The target was a carboxymuconolactone decarboxylase-like domain-containing protein from Micrococcaceae.

Target sequence: MSGTEQHENLFIDRQDQAIFKALNAVALRVGEAIDAAEVSRIALELMYVRISQINGCVFCLDRHVPKALQAGASHQQLAVVAAWRDSSAFTTEERLALELGEVVTELPDPEFRKEIVATVRAELGDPAASALTWAAINMNAFNRVSILSHHPVTPHTYPTETGPAK

Starting minibinder sequence: NLAEDLKDYLQSQIDFYFFMYIDIEVEFVGQKENKYYFMAEAKDYYEEEGEEEYQPFIVDEDDLEIEMIDEEEAEEAIEEVEEEQQ

Computed backbone of the complex, before any changes:
């Protein structure tokens, strides 16, 4: 099969670039809603990492761990985010985002879903609850694009500094 | 200068648009009235031969609204700016 390398994986983001650009446009609007609701970029990126762990998206983990560091997440937070419930390294807002991200991804029974959404609404308000829910939906879509396309990750150097770039 | 400030602002926001890219460069292209035109280029790391993504944006200086436009629309706006400026 040496002559078919360009067809080894179907990259659906390349096959249908207009669709992928539309998905990116959704992500831009989600980001606007997140900022308007004053949700921290750290909470958002930690949620993105957690969703990507649950779905097993190596490409999205490779992209969003550095984005979380650049937003100001600590190395400790990223090291233990899969076990966030047992850690005191997360703020209330970060914990709520993480739990909501898990709920959106796993879609547990209706009573539990309603309870978690109600808690996020009570603690952070409707704009934040809605924006975080959309963000989680959108990350799940990106995870599936990457997983089903088999986007490769090769060893590379990426930033380890925390905090926003100047 | 305002163009550089708006470029930095756009740079901070288009990480959301280039959700799966990490090497994003923004170039100021031109200005007409309160609208500043930029071209963003993102490098794709998931293929060795990678295909770069290009997306033009407008930033409105008054309300900081970001608008995505297609390349043909951007080309028309650039030609119009060049005719008005010099």
């Amino acid at each position: 099969m040496s002559g078919t390398e360009q067809h080894e994986n179907l990259f659906i983001d390349r096959q249908d670039q207009a669709i992928f650009k539309a998905l990116n446009a959704v992500a831009l609007r989600v980001g606007e809603a997140i900022d308007a609701a004053e949700v921290s970029r750290i909470a958002l990126e930690l949620m993105y990492v957690r969703i990507s762990q649950i779905n097993g998206c190596v490409f999205c983990l490779d992209r969003h761990v550095p984005k979380a560091l650049q937003a100001g997440a600590s190395h400790q937070q990223l090291a233990v985010v899969a076990a966030w419930r047992d850690s005191s390294a997360f703020t209330t807002e970060e914990r709520l985002a993480l739990e909501l991200g898990e709920v959106v991804t796993e879609l547990p029974d209706p009573e539990f879903r309603k309870e978690i959404v109600a808690t996020v609404r009570a603690e952070l308000g409707d704009p934040a609850a809605s924006a975080l829910t959309w963000a989680a939906i959108n990350m799940n879509a990106f995870n599936r694009v990457s997983i089903l396309s088999h986007h490769p990750v090769t060893p590379h150097t990426y930033p380890t500094e925390t905090g926003p770039a100047k | 200068n305002l163009a550089e400030d708006l470029k930095d602002y756009l740079q901070s926001q288009i990480d959301f648009y280039f959700f799966m890219y990490i090497d994003i460069e923004v170039e100021f292209v031109g200005q007409k009235e309160n609208k500043y035109y930029f071209m963003a280029e993102a490098k794709d790391y998931y293929e060795e031969e990678g295909e770069e993504e290009y997306q033009p944006f407008i930033v409105d200086e008054d309300d900081l609204e970001i608008e995505m436009i297609d390349e043909e629309e951007a080309e028309e706006a650039i030609e119009e700016v060049e005719e008005e400026q010099q």

All structures and binding effects described here were predicted by computation, and none was measured in the laboratory.

The first design carried D15E in the binder's first helix, where the aspartate formed a salt bridge with target K67. The predicted complex was about as tight as with the starting binder, which remained the baseline. The longer glutamate paired with target R41 instead, probably an even trade between basic partners.

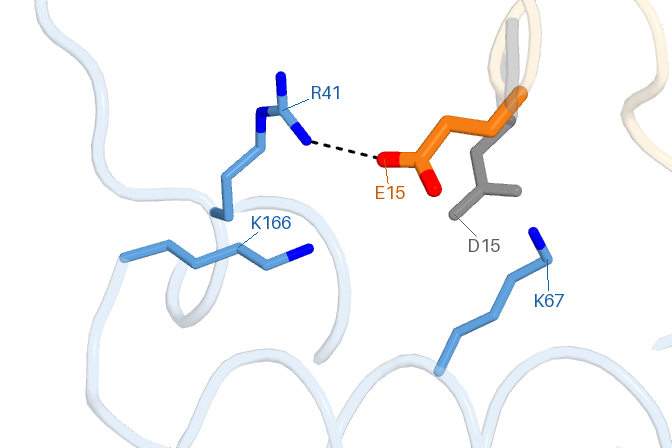
Binder edit D15E, with the old side chain in gray, the new one in orange, and target R41, K67 and K166 in blue. These views use one predicted model apiece and draw its polar contacts as dashes; the text goes by what most predictions agree on, which may be fewer bonds.

In the same helix, Q13W replaced a glutamine that only grazed target L28, D35 and R41. Applied to the baseline, it was predicted to disfavor binding. The variant could not be placed reliably on the target, so crowding by the bulky indole was only a guess.

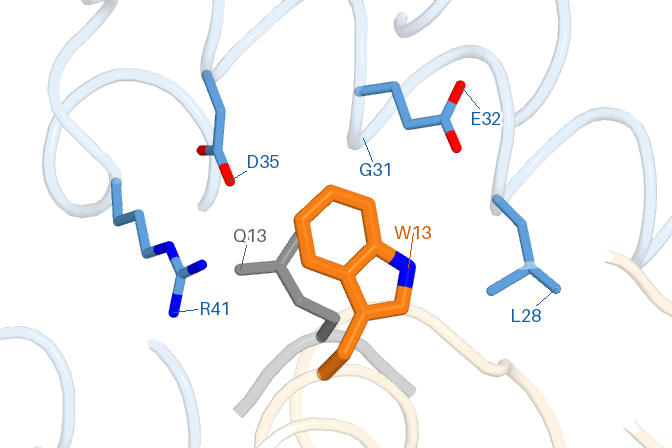
Binder edit Q13W beside target L28, G31, E32, D35 and R41.

S12D changed the neighboring serine, which lightly touched target R41. The computed binding verdict: improved. The aspartate formed salt bridges with target R41 and K166, suggesting that a negative charge suited this basic patch better than a hydroxyl. S12D was carried into the baseline.

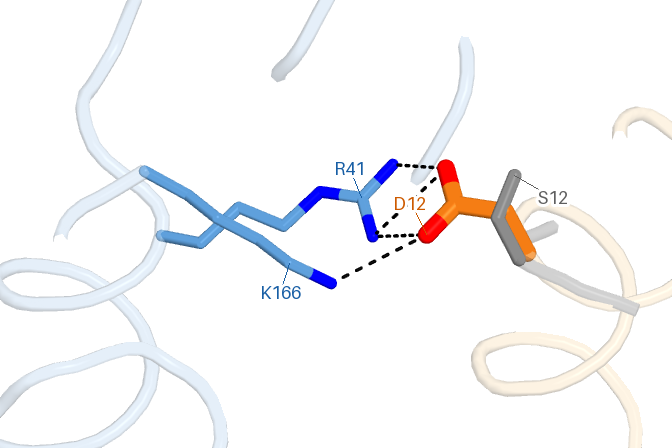
Binder edit S12D with target R41 and K166.

Y17N, also in the first helix, removed a ring that lay against target N24, A25 and L28. The modelled complex was looser than with the baseline. Asparagine kept only the L28 contact and the binder shifted, probably because a small amide could not cover this helical surface.

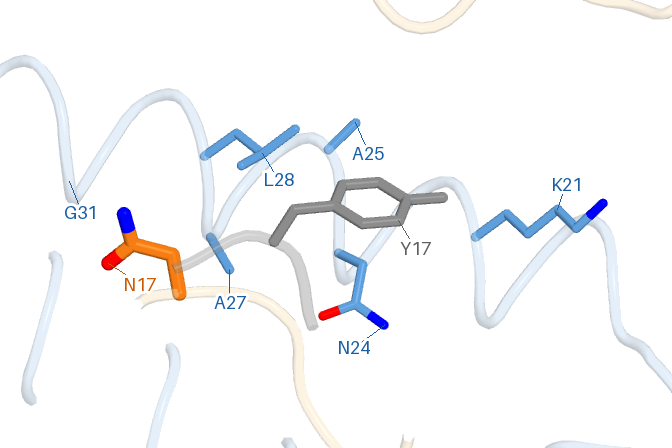
Binder edit Y17N with target K21, N24, A25, A27, L28 and G31.

F16L altered the adjacent phenylalanine, which nestled against target G31, D35, R41 and L44. On the baseline, this edit was expected to weaken binding. The pose moved, with leucine packing only against target R41 and hydrogen bonding through its backbone to K67. The flat ring apparently filled this site better.

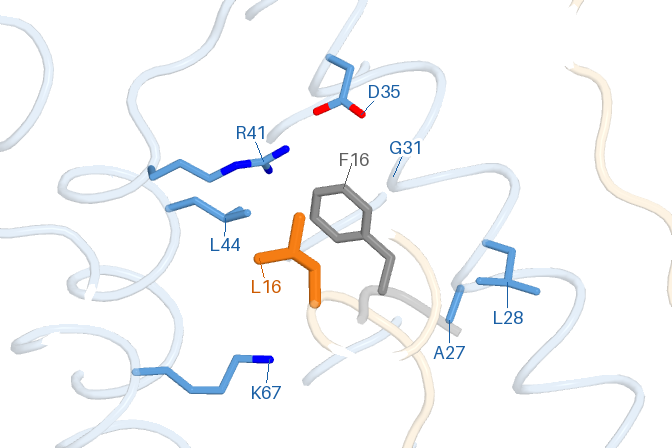
Binder edit F16L with target A27, L28, G31, D35, R41, L44 and K67.

F19V lay in the loop after that helix, where phenylalanine contacted target A27, Y48, H64, M139 and F142. Predicted binding verdict: worsened. In a shifted pose, valine retained only the F142 packing and made a backbone hydrogen bond to target N24. It was probably too short to reach H64 and its surroundings.

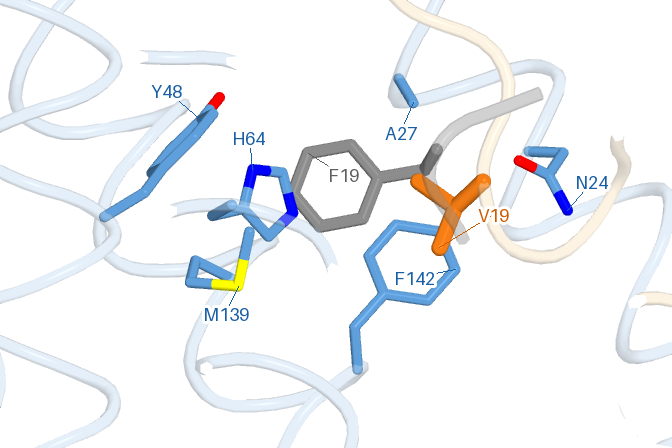
Binder edit F19V with target N24, A27, Y48, H64, M139 and F142.

On the binder's fourth strand, M68I replaced a methionine resting on target A25 and L28. The complex was predicted to be tighter than with the baseline. Isoleucine touched the same residues, so the gain may have reflected its lower flexibility and its preference for strands. M68I joined S12D in the baseline.

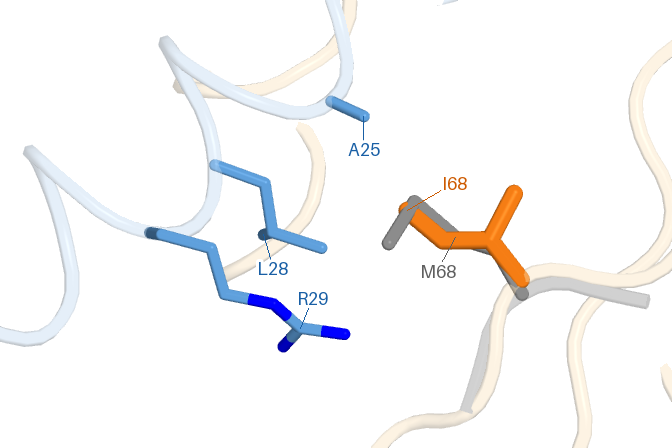
Binder edit M68I with target A25, L28 and R29.

I68G then changed that isoleucine, with its contacts to target A25 and L28, to glycine. Applied to the baseline, it strongly disfavored binding in the prediction. Glycine made no lasting contact with the target, and probably cost both hydrophobic packing and strand rigidity.

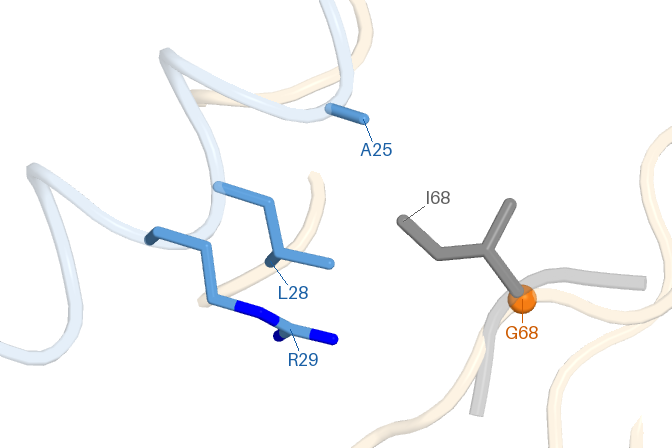
Binder edit I68G with target A25, L28 and R29.

E53D shortened a glutamate on the binder's third strand that brushed target K21. The computed verdict on binding: steady. Aspartate skimmed target Q17 instead, and such a marginal contact presumably mattered little. The edit was not kept.

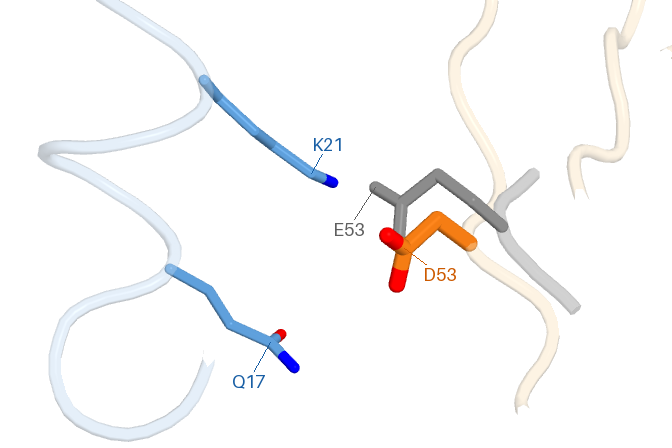
Binder edit E53D near target Q17 and K21.

F18P put proline at a binder loop position where phenylalanine had no persistent target contact. The predicted complex was far looser than with the baseline. No dependable pose emerged. Proline restricts the backbone and lacks an amide hydrogen, so it may have distorted the loop.

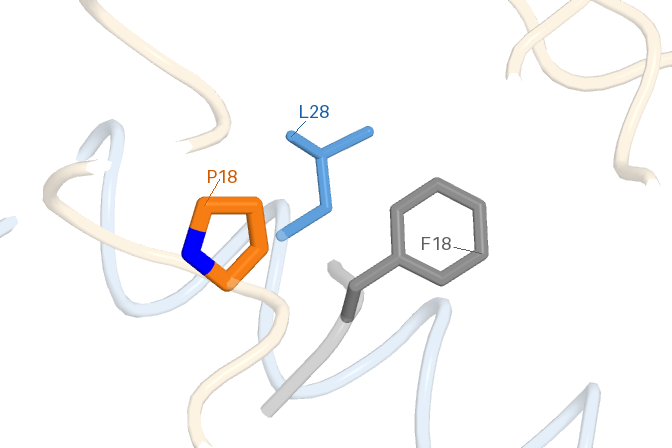
Binder edit F18P, laid onto the earlier design's pose, with target L28.

F19E introduced a charge where the baseline's ring packed against target Y48, H64, M139 and F142. This edit was predicted to favor binding. Glutamate still lay against H64 and F142, hydrogen bonded to H64, and gained a salt bridge and a backbone hydrogen bond with target R63. Unlike valine, it apparently had the reach for this site, and it also complemented the polar residues there. F19E entered the baseline.

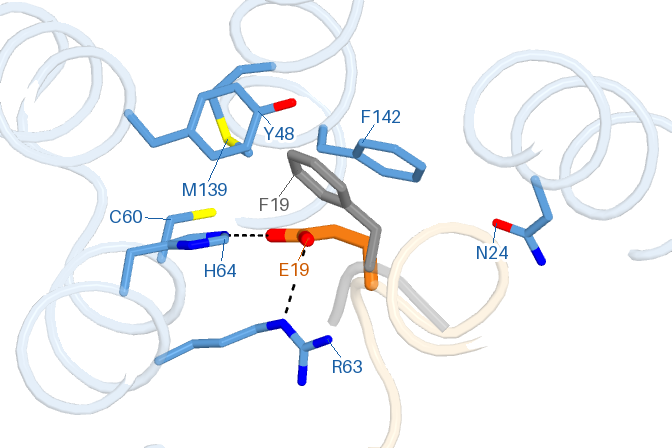
Binder edit F19E with target N24, Y48, C60, R63, H64, M139 and F142.

F16I replaced the helical phenylalanine that now sat against target G31, R41 and L44. Modelled binding verdict: greatly worsened. Like leucine, isoleucine kept only the R41 packing and made a backbone hydrogen bond to target K67, while binder D15 lost its salt bridges to target R63 and K67. Neither aliphatic side chain seemed able to stand in for the ring.

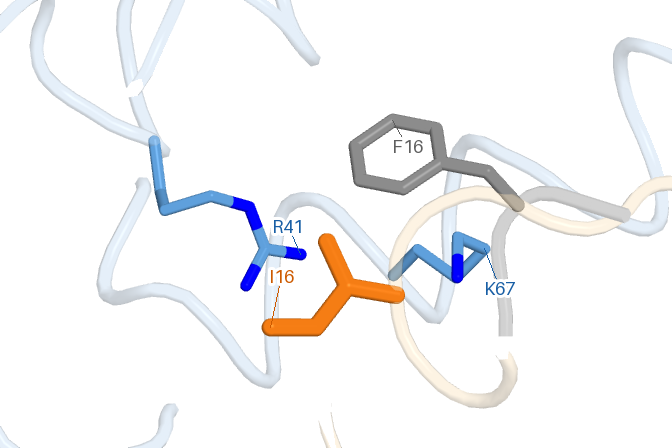
Binder edit F16I, with the old binder laid onto the new pose, beside target R41 and K67.

G50E added a side chain to a binder loop glycine at the edge of target R14. The computed complex was much looser than with the baseline. Despite its charge, glutamate hardly engaged R14, and binder D15 lost its salt bridges. Perhaps the loop needed a backbone conformation that glycine adopts more easily.

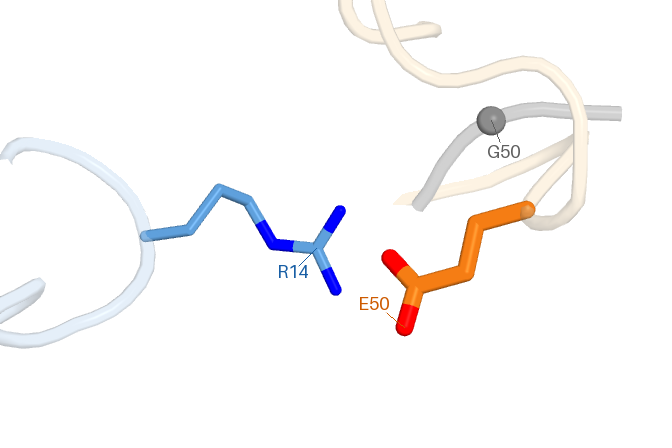
Binder edit G50E near target R14.

F18E changed the loop phenylalanine that by now made glancing contact with target R63. Applied to the baseline, it was predicted to disfavor binding heavily. The binder's placement was too uncertain to read contacts from, though the ring may have been supporting the loop's shape.

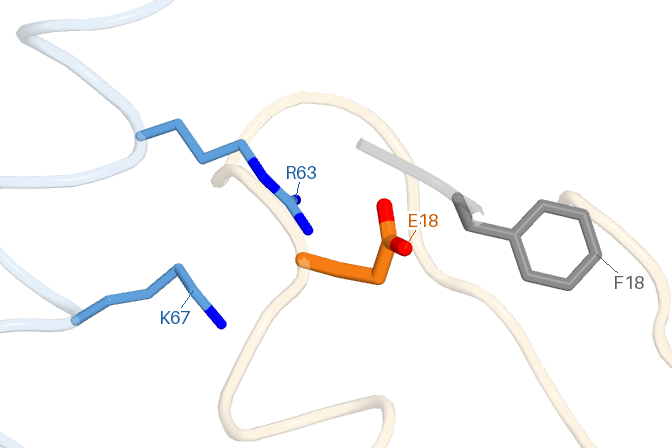
Binder edit F18E, laid onto the earlier design's pose, with target R63 and K67.

D63T altered a binder loop aspartate that had no stable contact with the target. The predicted binding verdict: much worse. Threonine made no such contact either, yet the pose shifted and binder D15 lost its salt bridges. Local contacts did not explain this, leaving an effect on the binder's fold as one possibility.

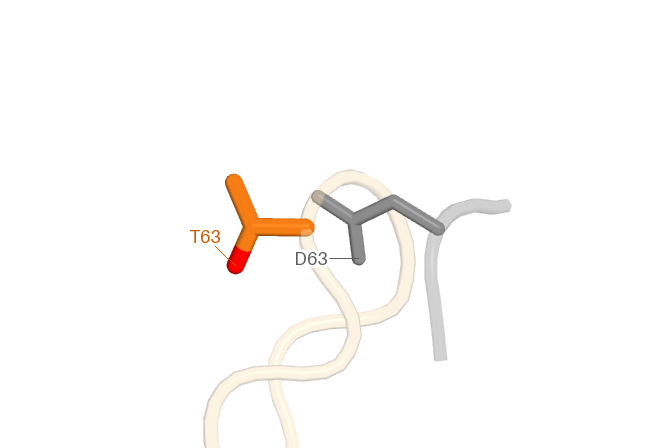
Binder edit D63T, with no target residue close enough to draw.

E65T, on the binder's fourth strand, replaced another acid with no regular target partner. The modelled complex was essentially no different from the baseline's. Threonine also stayed off the interface, which probably explained the tolerance, and the edit was not retained.

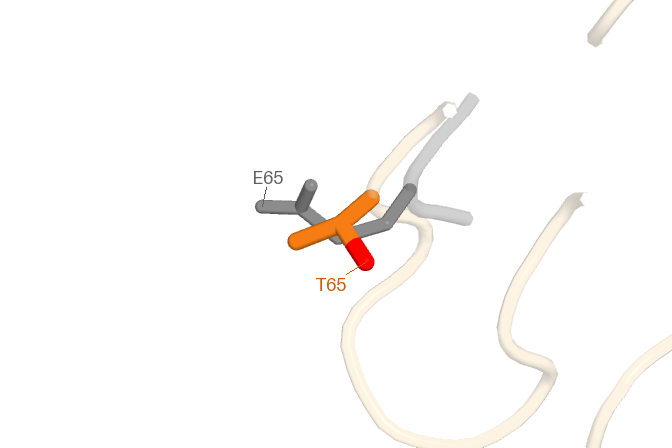
Binder edit E65T, with no target residue near enough to show.

F18V placed valine where the loop phenylalanine grazed target R63. On the baseline, it was predicted to disfavor binding sharply. Valine packed against target N24 and L28 and made a backbone hydrogen bond to R63, but the binder shifted and its D15 salt bridges disappeared. Together with proline and glutamate, this suggested that the phenylalanine helped hold the loop in its binding shape.

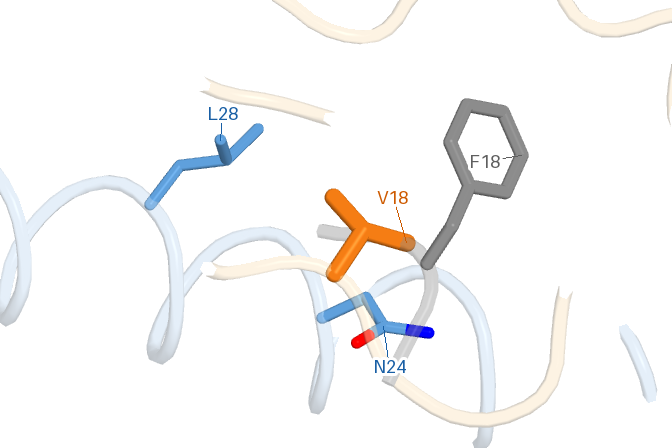
Binder edit F18V with target N24 and L28.

The best design overall was S12D/F19E/M68I, predicted to bind far better than the starting binder and with a confidently modelled interface.

Final sequence: NLAEDLKDYLQDQIDFYFEMYIDIEVEFVGQKENKYYFMAEAKDYYEEEGEEEYQPFIVDEDDLEIEIIDEEEAEEAIEEVEEEQQ

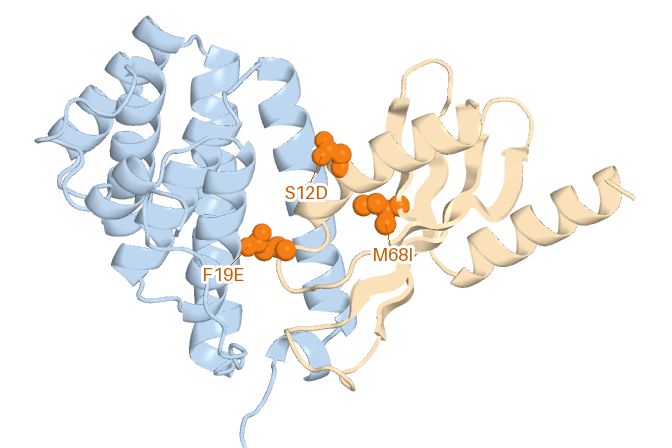
The whole final complex, with the target in pale blue, the binder in pale orange and the side chains changed from the start as orange spheres.

Taken together, the predictions favored acidic binder residues facing the target's basic ones: aspartate at 12 near R41, an acid at 15 near R63 and K67, and glutamate at 19 reaching R63 and H64. They also favored aromatic rings at binder 16, against target G31, R41 and L44, and at 17, across target N24, A25 and L28, with isoleucine at 68 covering A25 and L28. Binder M20 packed against target F20, F59 and F142, and binder Y45 against target F11, R14, F59 and H151, although neither position was varied.

The predictions argued against smaller side chains at binder 16 and 17, valine at 19, glycine at 68 and tryptophan at 13. They also favored preserving binder F18, G50 and D63, which had little or no contact with the target but lost much predicted binding with every replacement tried.